# Side-chain substitutions in a minibinder against the chi subunit of DNA polymerase III

The target was the chi subunit of DNA polymerase III from Pseudomonadota.

Target sequence: MSRFDFYHLQRSTLEDALPRLLARVRKGDQRAVVMAGSPERVDGLNSLLWTFDAGSWLPHGTARDGDGADQPVWLTIDEENPNGAEVLVLTDGVWPSDPARFARILLLFDGGDDSAVARARGHWKAMRENGHELHYWQQDERGGWEEKARAAADPGPSKS

Starting binder sequence: MTEEELRIKKKTTKALVKNGFDPDDVLGDNEGKVREIYSKLKSTGNEDEVLEEYVKELKKKQQ

In silico complex, binder last:
Amino acid sequence: MSRFDFYHLQRSTLEDALPRLLARVRKGDQRAVVMAGSPERVDGLNSLLWTFDAGSWLPHGTARDGDGADQPVWLTIDEENPNGAEVLVLTDGVWPSDPARFARILLLFDGGDDSAVARARGHWKAMRENGHELHYWQQDERGGWEEKARAAADPGPSKS
Amino acid sequence: MTEEELRIKKKTTKALVKNGFDPDDVLGDNEGKVREIYSKLKSTGNEDEVLEEYVKELKKKQQ
Repeated sequence: MSRFDFYHLQRSTLEDALPRLLARVRKGDQRAVVMAGSPERVDGLNSLLWTFDAGSWLPHGTARDGDGADQPVWLTIDEENPNGAEVLVLTDGVWPSDPARFARILLLFDGGDDSAVARARGHWKAMRENGHELHYWQQDERGGWEEKARAAADPGPSKS
Repeated sequence: MTEEELRIKKKTTKALVKNGFDPDDVLGDNEGKVREIYSKLKSTGNEDEVLEEYVKELKKKQQ
């Protein structure tokens, strides 16, 4: 049983949204894995997280850094959890074989890409059918996240 | 931020994390701290010693 938060990127880019979401995860004293679609994306996000806000430290690492067990935020293309993270962040349309191994999953998807939207809707349906808690977010005109839909967790009465 | 300042930010962050500190909690969120650390590292030429001193001071404050 996990919580899935679906972030529909329309007015902001991944580069705008990801650092803010990770900062909230870290403010809650939680660790995250960010799973991206390519080594180039990992490199780009790694650079971004060091530089997006000169006053912010936002500790993170990649395979090049090593010491995965020490990293509060781990960026990877692989299905792994070397830092014991509670939070999985999915970018670039990636979807691992078992995302429910994490307590919370943040799916960030490009609202300008009809295929990405369709895949996100398919994942919503599948995770709802598995009884997970779901939240769907879009940005309002001021750039804040507004919840547009939700589904309560439903573990069901019993499974034979 | 210069390439050297970025390198110092990364090195400082790794040292603090390895010792159980979140630099956002203990150093604050301003780039002035990065420049302060950078200045000390340039003047001493021993980055590990400067960073160890920072960690030592932070551990004292937790007592």

All structures and binding effects described here were computed, and none was measured.

1. The first candidate combined L6K and V17H in the binder's first helix. L6 had rested against target W50 and T51, and V17 against target P59, D70 and P72. Per the model, the pair probably impaired recognition severely, and the starting design remained the parent. No reliable binding orientation emerged. Both substitutions put polar groups where hydrocarbon had met the target, and either could have been responsible.

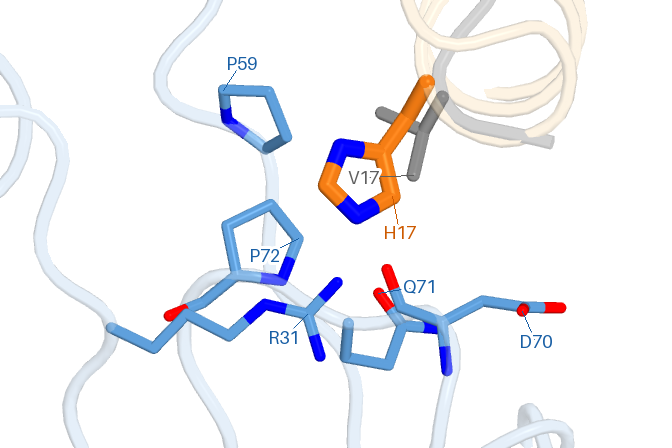
V17H overlaid on the parent's pose near target P59, D70 and P72, with the old side chain gray, the new one orange and target residues blue, as in all close-ups. In every panel, a dashed line is a polar contact in that particular model; the text counts only contacts that most of the models share.

2. K10L and K18R replaced two lysines of the same helix. K10 had lain against target W50, while K18 formed a salt bridge with target D67. This candidate was predicted to bind far less tightly than the parent, which was kept. Its position on the target was uncertain. Arginine preserves positive charge, so suspicion fell more naturally on the branched leucine beside W50, but the effects were not separated.

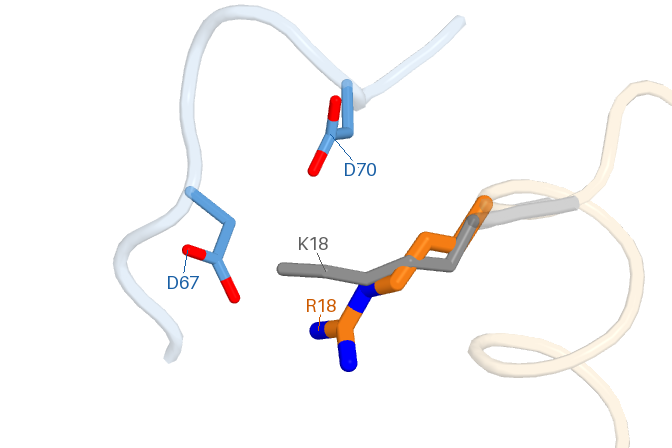
K18R overlaid on the parent's pose, with target D67 and D70.

3. M1A shortened the binder's first residue, which only grazed target A54, and L27I altered a second-helix contact with target W57. The computed effect on binding was strongly negative, and neither substitution was retained. The model could not settle on a complex. Isoleucine branches closer to the backbone than leucine and may have fitted the tryptophan poorly, although M1A could also have contributed.

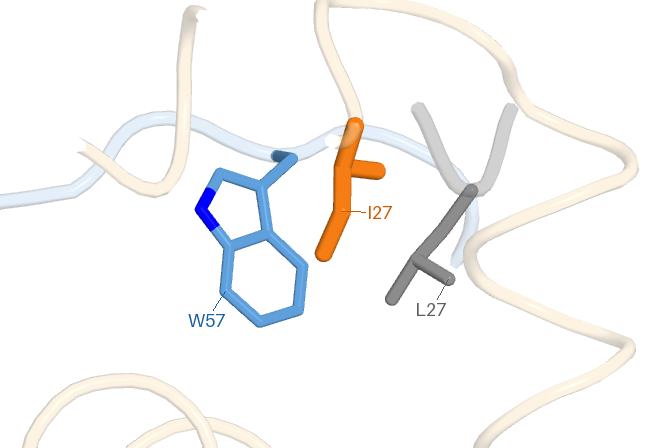
L27I beside target W57.

4. K9Y was paired with K18H. K9 had lain against target W50 and W57 while hydrogen-bonding to the backbone of target W50 and S56; K18 supplied the salt bridge to target D67. In the prediction, the pair seemed to diminish affinity greatly, so the parent stood. No dependable pose was found. Tyrosine lacks lysine's flexible reach toward backbone carbonyls, and a mostly neutral histidine is a poor partner for aspartate, so both losses plausibly mattered.

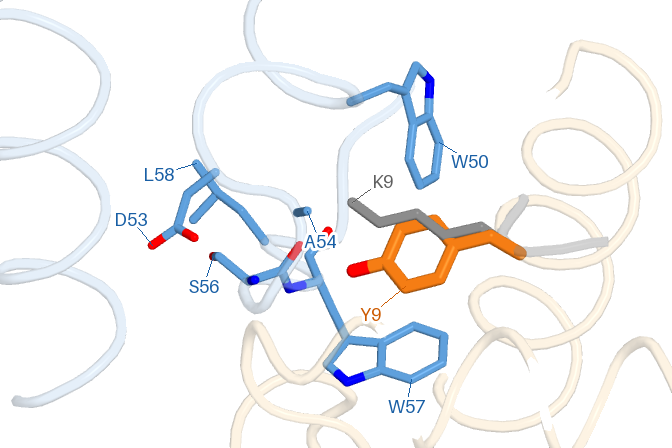
K9Y overlaid on the parent's pose, with target W50, S56 and W57.

5. D24E and L27M lay in the second helix. Both old residues had touched target W57, and D24 also hydrogen-bonded to the backbone of target W57 and L58. By the calculation, this candidate should bind more tightly than the parent, and it became the new parent. E24 reached target R26 to form a salt bridge and lay against target L58 and P59. M27 stayed on W57, while binder V17 lost contact with P59. The longer acid or the more adaptable methionine could have supplied the gain.

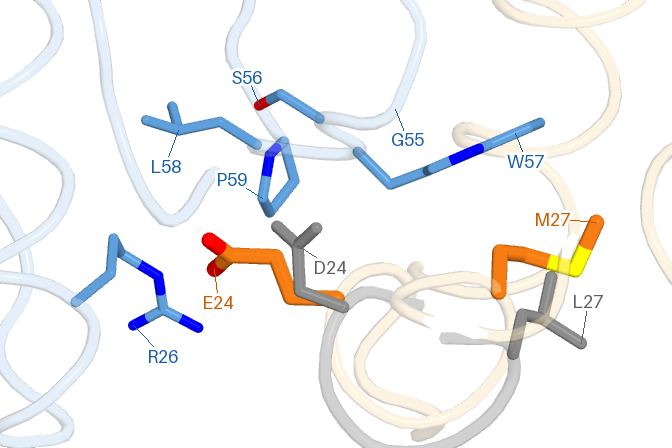
D24E and L27M, with target R26, W57, L58 and P59.

6. L6I and K9R were both chemically conservative. L6 had covered target W50 and T51, and in this parent K9 touched target W50 and W57 and bonded to the backbone of target W50, A54 and S56. The model indicated that recognition was probably badly impaired, and the parent was unchanged. The candidate could not be placed with confidence. Preserving charge and hydrophobicity was not enough, perhaps because the broad guanidinium group or the repositioned branch did not fit around W50.

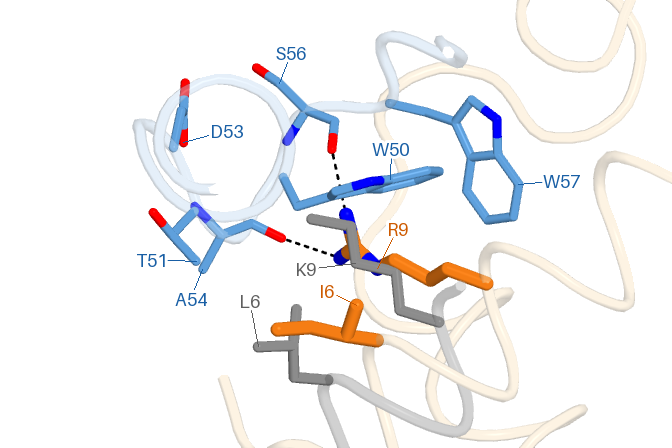
K9R and L6I, with target W50, T51, A54, S56 and W57.

7. K9M and E24Q each removed a charge while roughly preserving length. K9 had bonded to the backbone of the target's W50–S56 stretch, and E24 had paired with target R26. The candidate was expected to bind much less tightly than the parent and was set aside. Its binding geometry was unresolved. Methionine cannot donate lysine's hydrogen bonds and glutamine cannot form a salt bridge, so either loss offered an explanation.

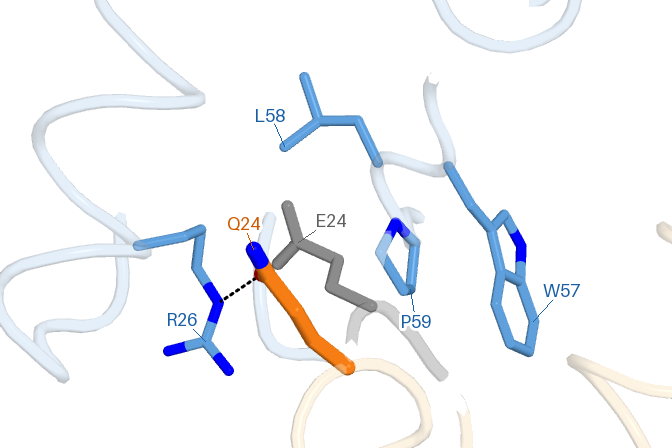
E24Q, with target R26, W57, L58 and P59.

8. V17A trimmed a first-helix residue that touched target D70. The predicted effect on binding was sharply negative, so valine stayed. No well-defined complex resulted. Since this substitution stood alone, it showed that a modest-looking contact position could matter greatly. Together with the earlier histidine candidate, it suggested a need for a compact nonpolar side chain larger than a methyl group.

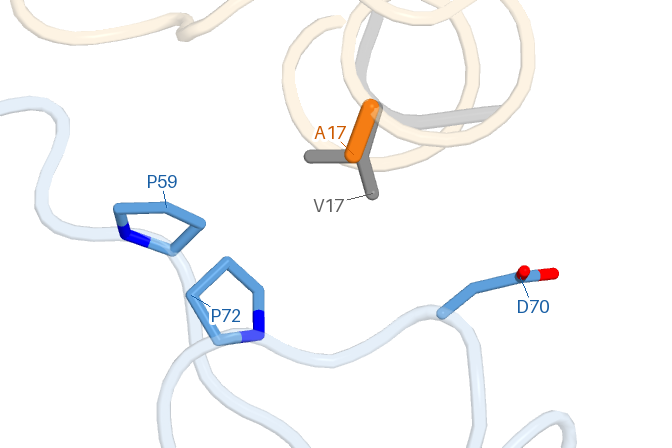
V17A, with target P59, D70 and P72.

9. E24F put an aromatic ring in place of the glutamate that paired with target R26 and touched target L58 and P59. It seemed to reduce modelled affinity drastically and was not carried forward. The model gave no trustworthy arrangement of the two chains. Despite the hydrophobic neighbors, this site probably needed a polar group able to engage the arginine or the exposed backbone, and phenylalanine could do so only poorly.

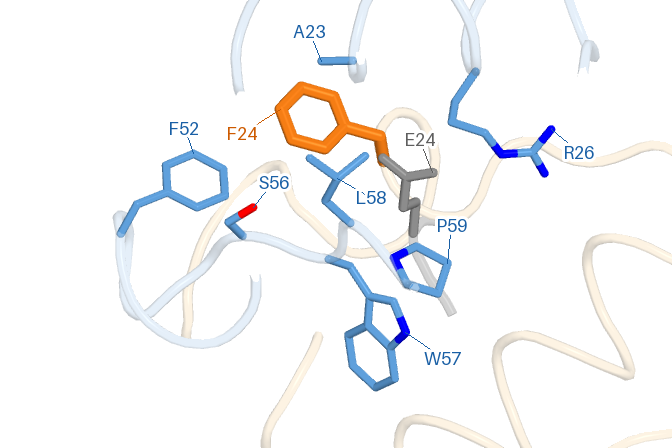
E24F, with target R26, W57, L58 and P59.

10. T13S removed a methyl group from a first-helix residue lying against target W50 and P59. According to the prediction, this candidate should bind far more tightly than the parent, which it replaced. S13 touched target W50 and W57. Binder V17 gained contact with target Q71, and binder D22 with P59. Binder E24 gave up its R26 salt bridge and its side contacts with L58 and P59, but gained a hydrogen bond to the W57 backbone. The smaller residue probably let the binder seat more comfortably against the tryptophans, and the E24 salt bridge appeared dispensable.

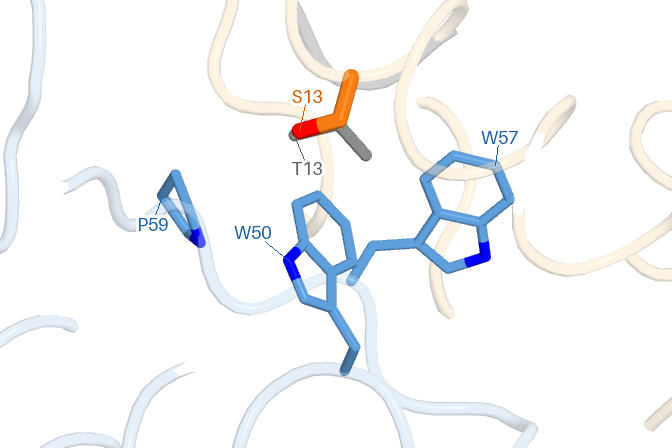
T13S, with target W50, W57 and P59.

11. Y54F removed a hydroxyl in the binder's fourth helix, where the tyrosine had no persistent contact with the target. Per the model, it probably impaired recognition, and the parent was retained. F54 also stayed clear of the target, yet binder E24 traded its bonds to the backbone of target W57 and L58 for nonpolar contacts, and binder D22 left target P59. Direct contacts did not explain the result; an effect through the binder's own fold was possible.

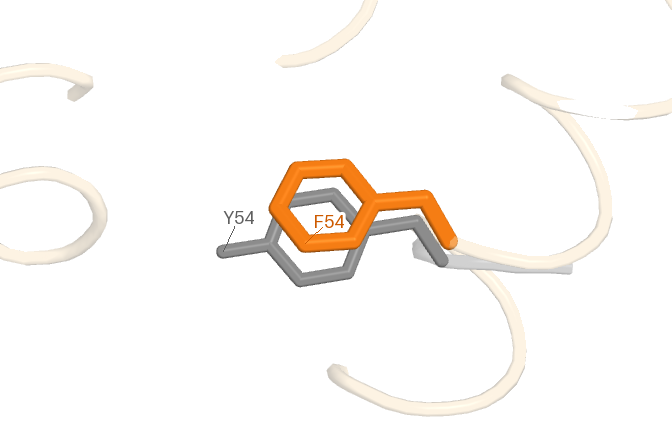
Y54F in the binder, with no target residue near enough to be drawn.

12. K10V shortened the side chain lying against target W50. The candidate was computed to bind less tightly than the parent, so lysine was kept. V10 still touched W50, and salt bridges formed from binder K14 to target D65 and from binder E24 to target R26. However, E24 lost its bond to the target W57 backbone, and binder V17 and D22 lost contact with target Q71 and P59, respectively. Lysine's long, unbranched chain may have suited both the indole ring and the helix better than valine or the earlier leucine.

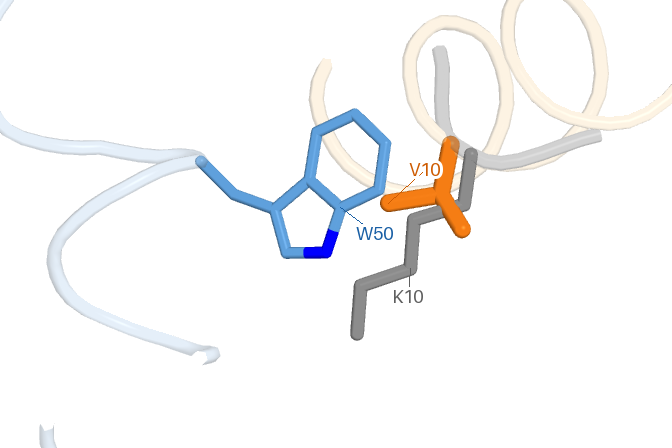
K10V beside target W50.

13. K9M was next combined with K18Y. K9 had touched both target tryptophans, W50 and W57, and bonded to the backbone of target A54 and S56, while K18 paired with target D67. The modelled effect on binding was heavily negative, and the parent stood. No convincing pose remained. Both ammonium groups were gone, and the recurrence of K9M in a poor candidate pointed toward position 9 without isolating it.

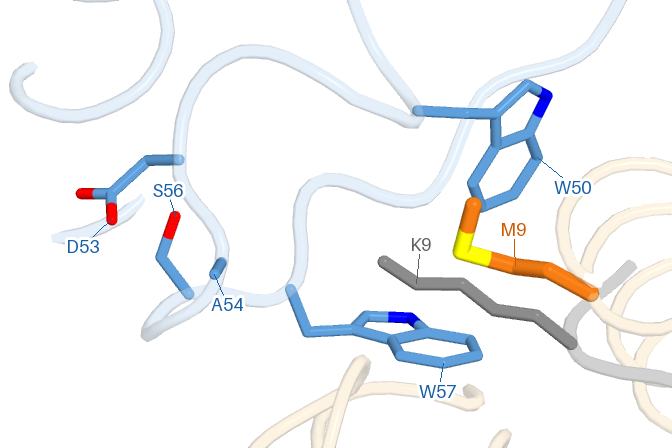
K9M, with target W50, A54, S56 and W57.

14. K9E reversed the charge of the lysine that bonded to the target backbone at A54 and S56. E24D shortened the acid that touched target W57 and bonded to the backbone of W57 and L58. Together they seemed to cut predicted affinity severely, and both were discarded. The binder's placement was indeterminate. Aspartate at position 24 had supported a complex in the starting design, so the likelier cause was E9, whose carboxylate would face carbonyl oxygens without a hydrogen to donate.

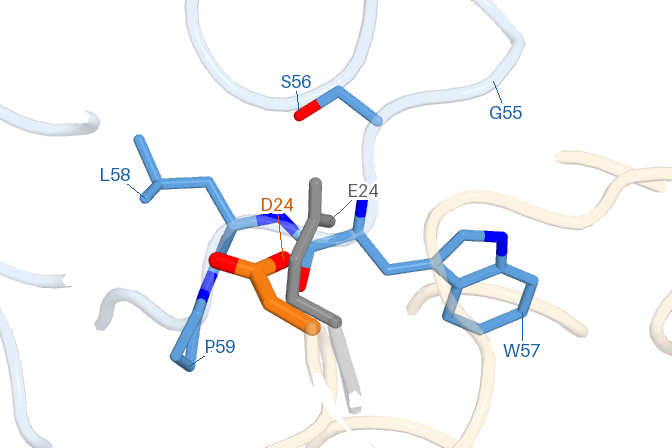
E24D overlaid on the parent's pose, with target W57, L58 and P59.

15. M1P replaced a terminal residue that now touched target T51, and K14M replaced a lysine that only brushed target D65 and D67. By the model's estimate, this candidate should bind about as well as the parent, which was kept. P1 made no lasting contact, whereas M14 lay against target D67 and Q71. Binder V17 shifted from Q71 to target P59 and P72, and binder D22 left P59. These peripheral positions may have been tolerant, or their effects may have canceled.

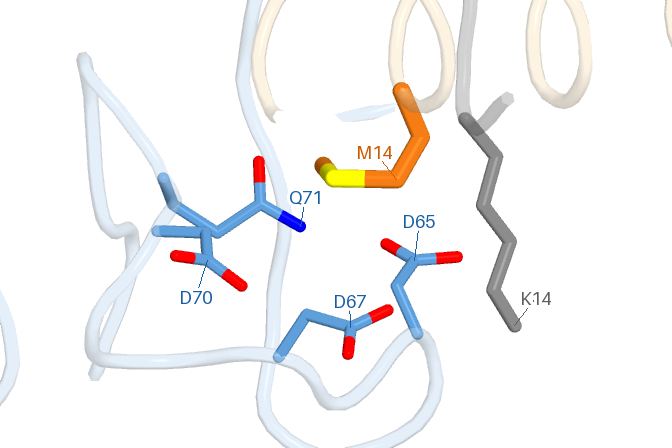
K14M, with target D65, D67, D70 and Q71.

16. I8Y, in the first helix, was paired with D29G, in the loop after the second. Neither old residue had a steady contact with the target. The prediction was that the pair probably enhanced recognition, and the candidate became the parent. G29 formed a backbone-to-backbone hydrogen bond with target G55, Y8 remained off the interface, and binder V17 lost contact with target Q71. Glycine's flexibility may have let the loop approach the target, though an indirect contribution from Y8 could not be excluded.

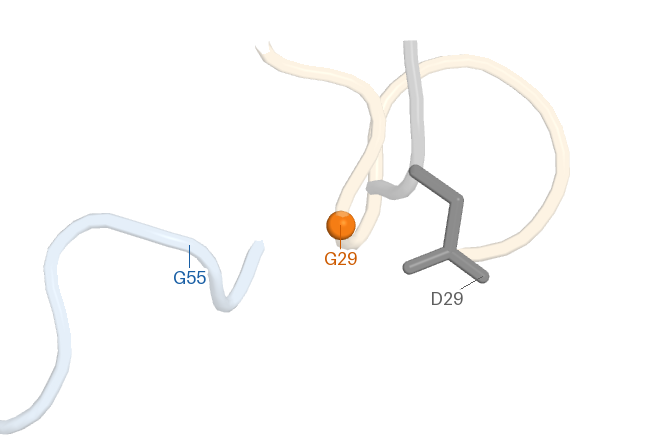
D29G beside target G55.

17. D22W replaced the loop aspartate that formed a salt bridge with target R26 and touched target P59. This candidate was predicted to bind far less tightly than the parent and was not adopted. W22 made only glancing contact with R26. Binder E24 took over the salt bridge, but lost its hydrogen bonds and packing with target W57. The likely cost was therefore both the missing acid and the disturbance of its neighbor.

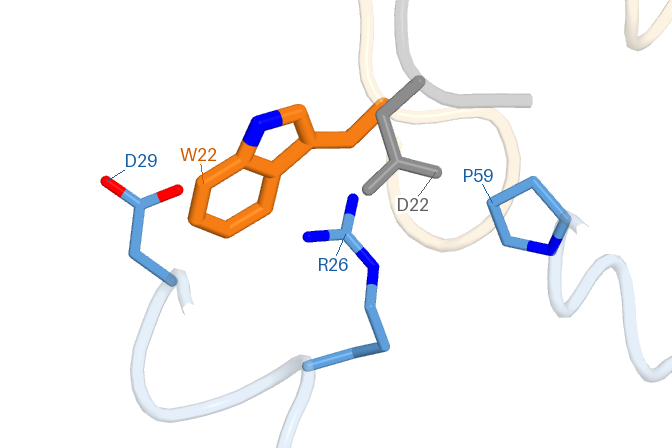
D22W, with target R26, D29 and P59.

18. K10E and D22E altered the lysine against target W50 and the aspartate against target R26 and P59. Their computed effect on binding was strongly negative, leaving the parent in place. No credible complex was obtained. E10 brought negative charge beside an electron-rich indole and toward an acidic part of the target, while E22 may have been too long for the original salt-bridge geometry. Their contributions could not be distinguished.

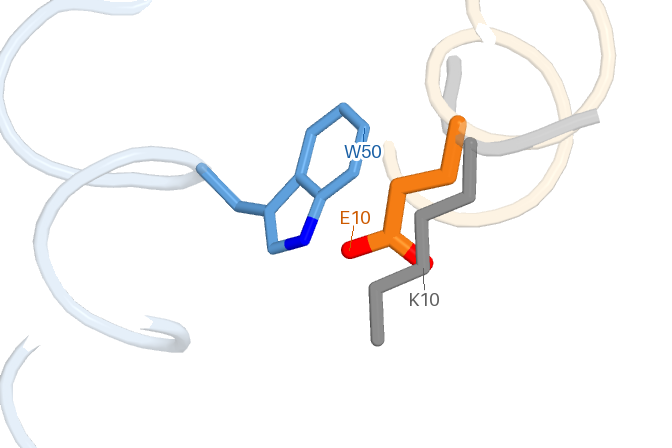
K10E overlaid on the parent's pose beside target W50.

The best design overall was candidate 16, carrying I8Y, T13S, D24E, L27M and D29G. It was predicted to bind far better than the starting design, with a confidently modelled interface.

Final binder sequence: MTEEELRYKKKTSKALVKNGFDPEDVMGGNEGKVREIYSKLKSTGNEDEVLEEYVKELKKKQQ

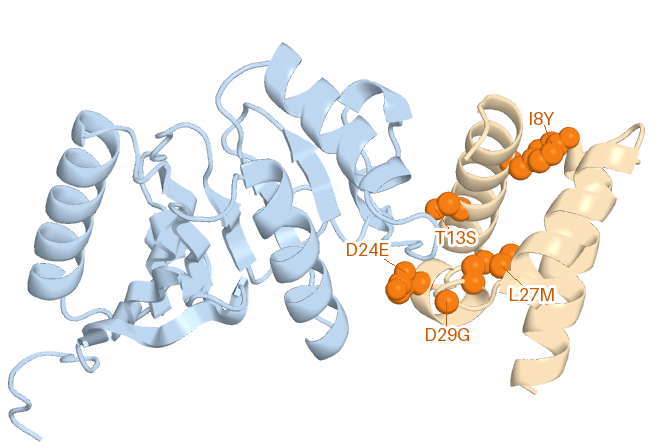
The final complex, with the target pale blue, the binder pale orange and the side chains that differ from the start shown as orange spheres.

The predictions favored a binder fitted closely around target W50 and W57. Binder L6, K9, K10 and S13 covered W50, while K9, T12, S13, P23, E24, M27, V34 and Y38 surrounded W57. The preferred side chains were a small serine at position 13, an unbranched lysine at 10 and a compact valine at 17, facing target D70. Leucine at 6 and methionine at 27 supplied nonpolar contacts, although neither was tested alone.

The favored polar contacts ran largely to the target's backbone: from lysine at 9 to W50 and S56, from glutamate at 24 to W57 and L58, and from glycine at 29 to G55. Aspartate at 22 paired with target R26. Every candidate that replaced K9 fared far worse, though each carried a second substitution. The predictions argued against large aromatic residues at 22 or 24, trimming V17 to alanine, putting valine at 10 and removing the hydroxyl of binder Y54, even though it lay away from the interface.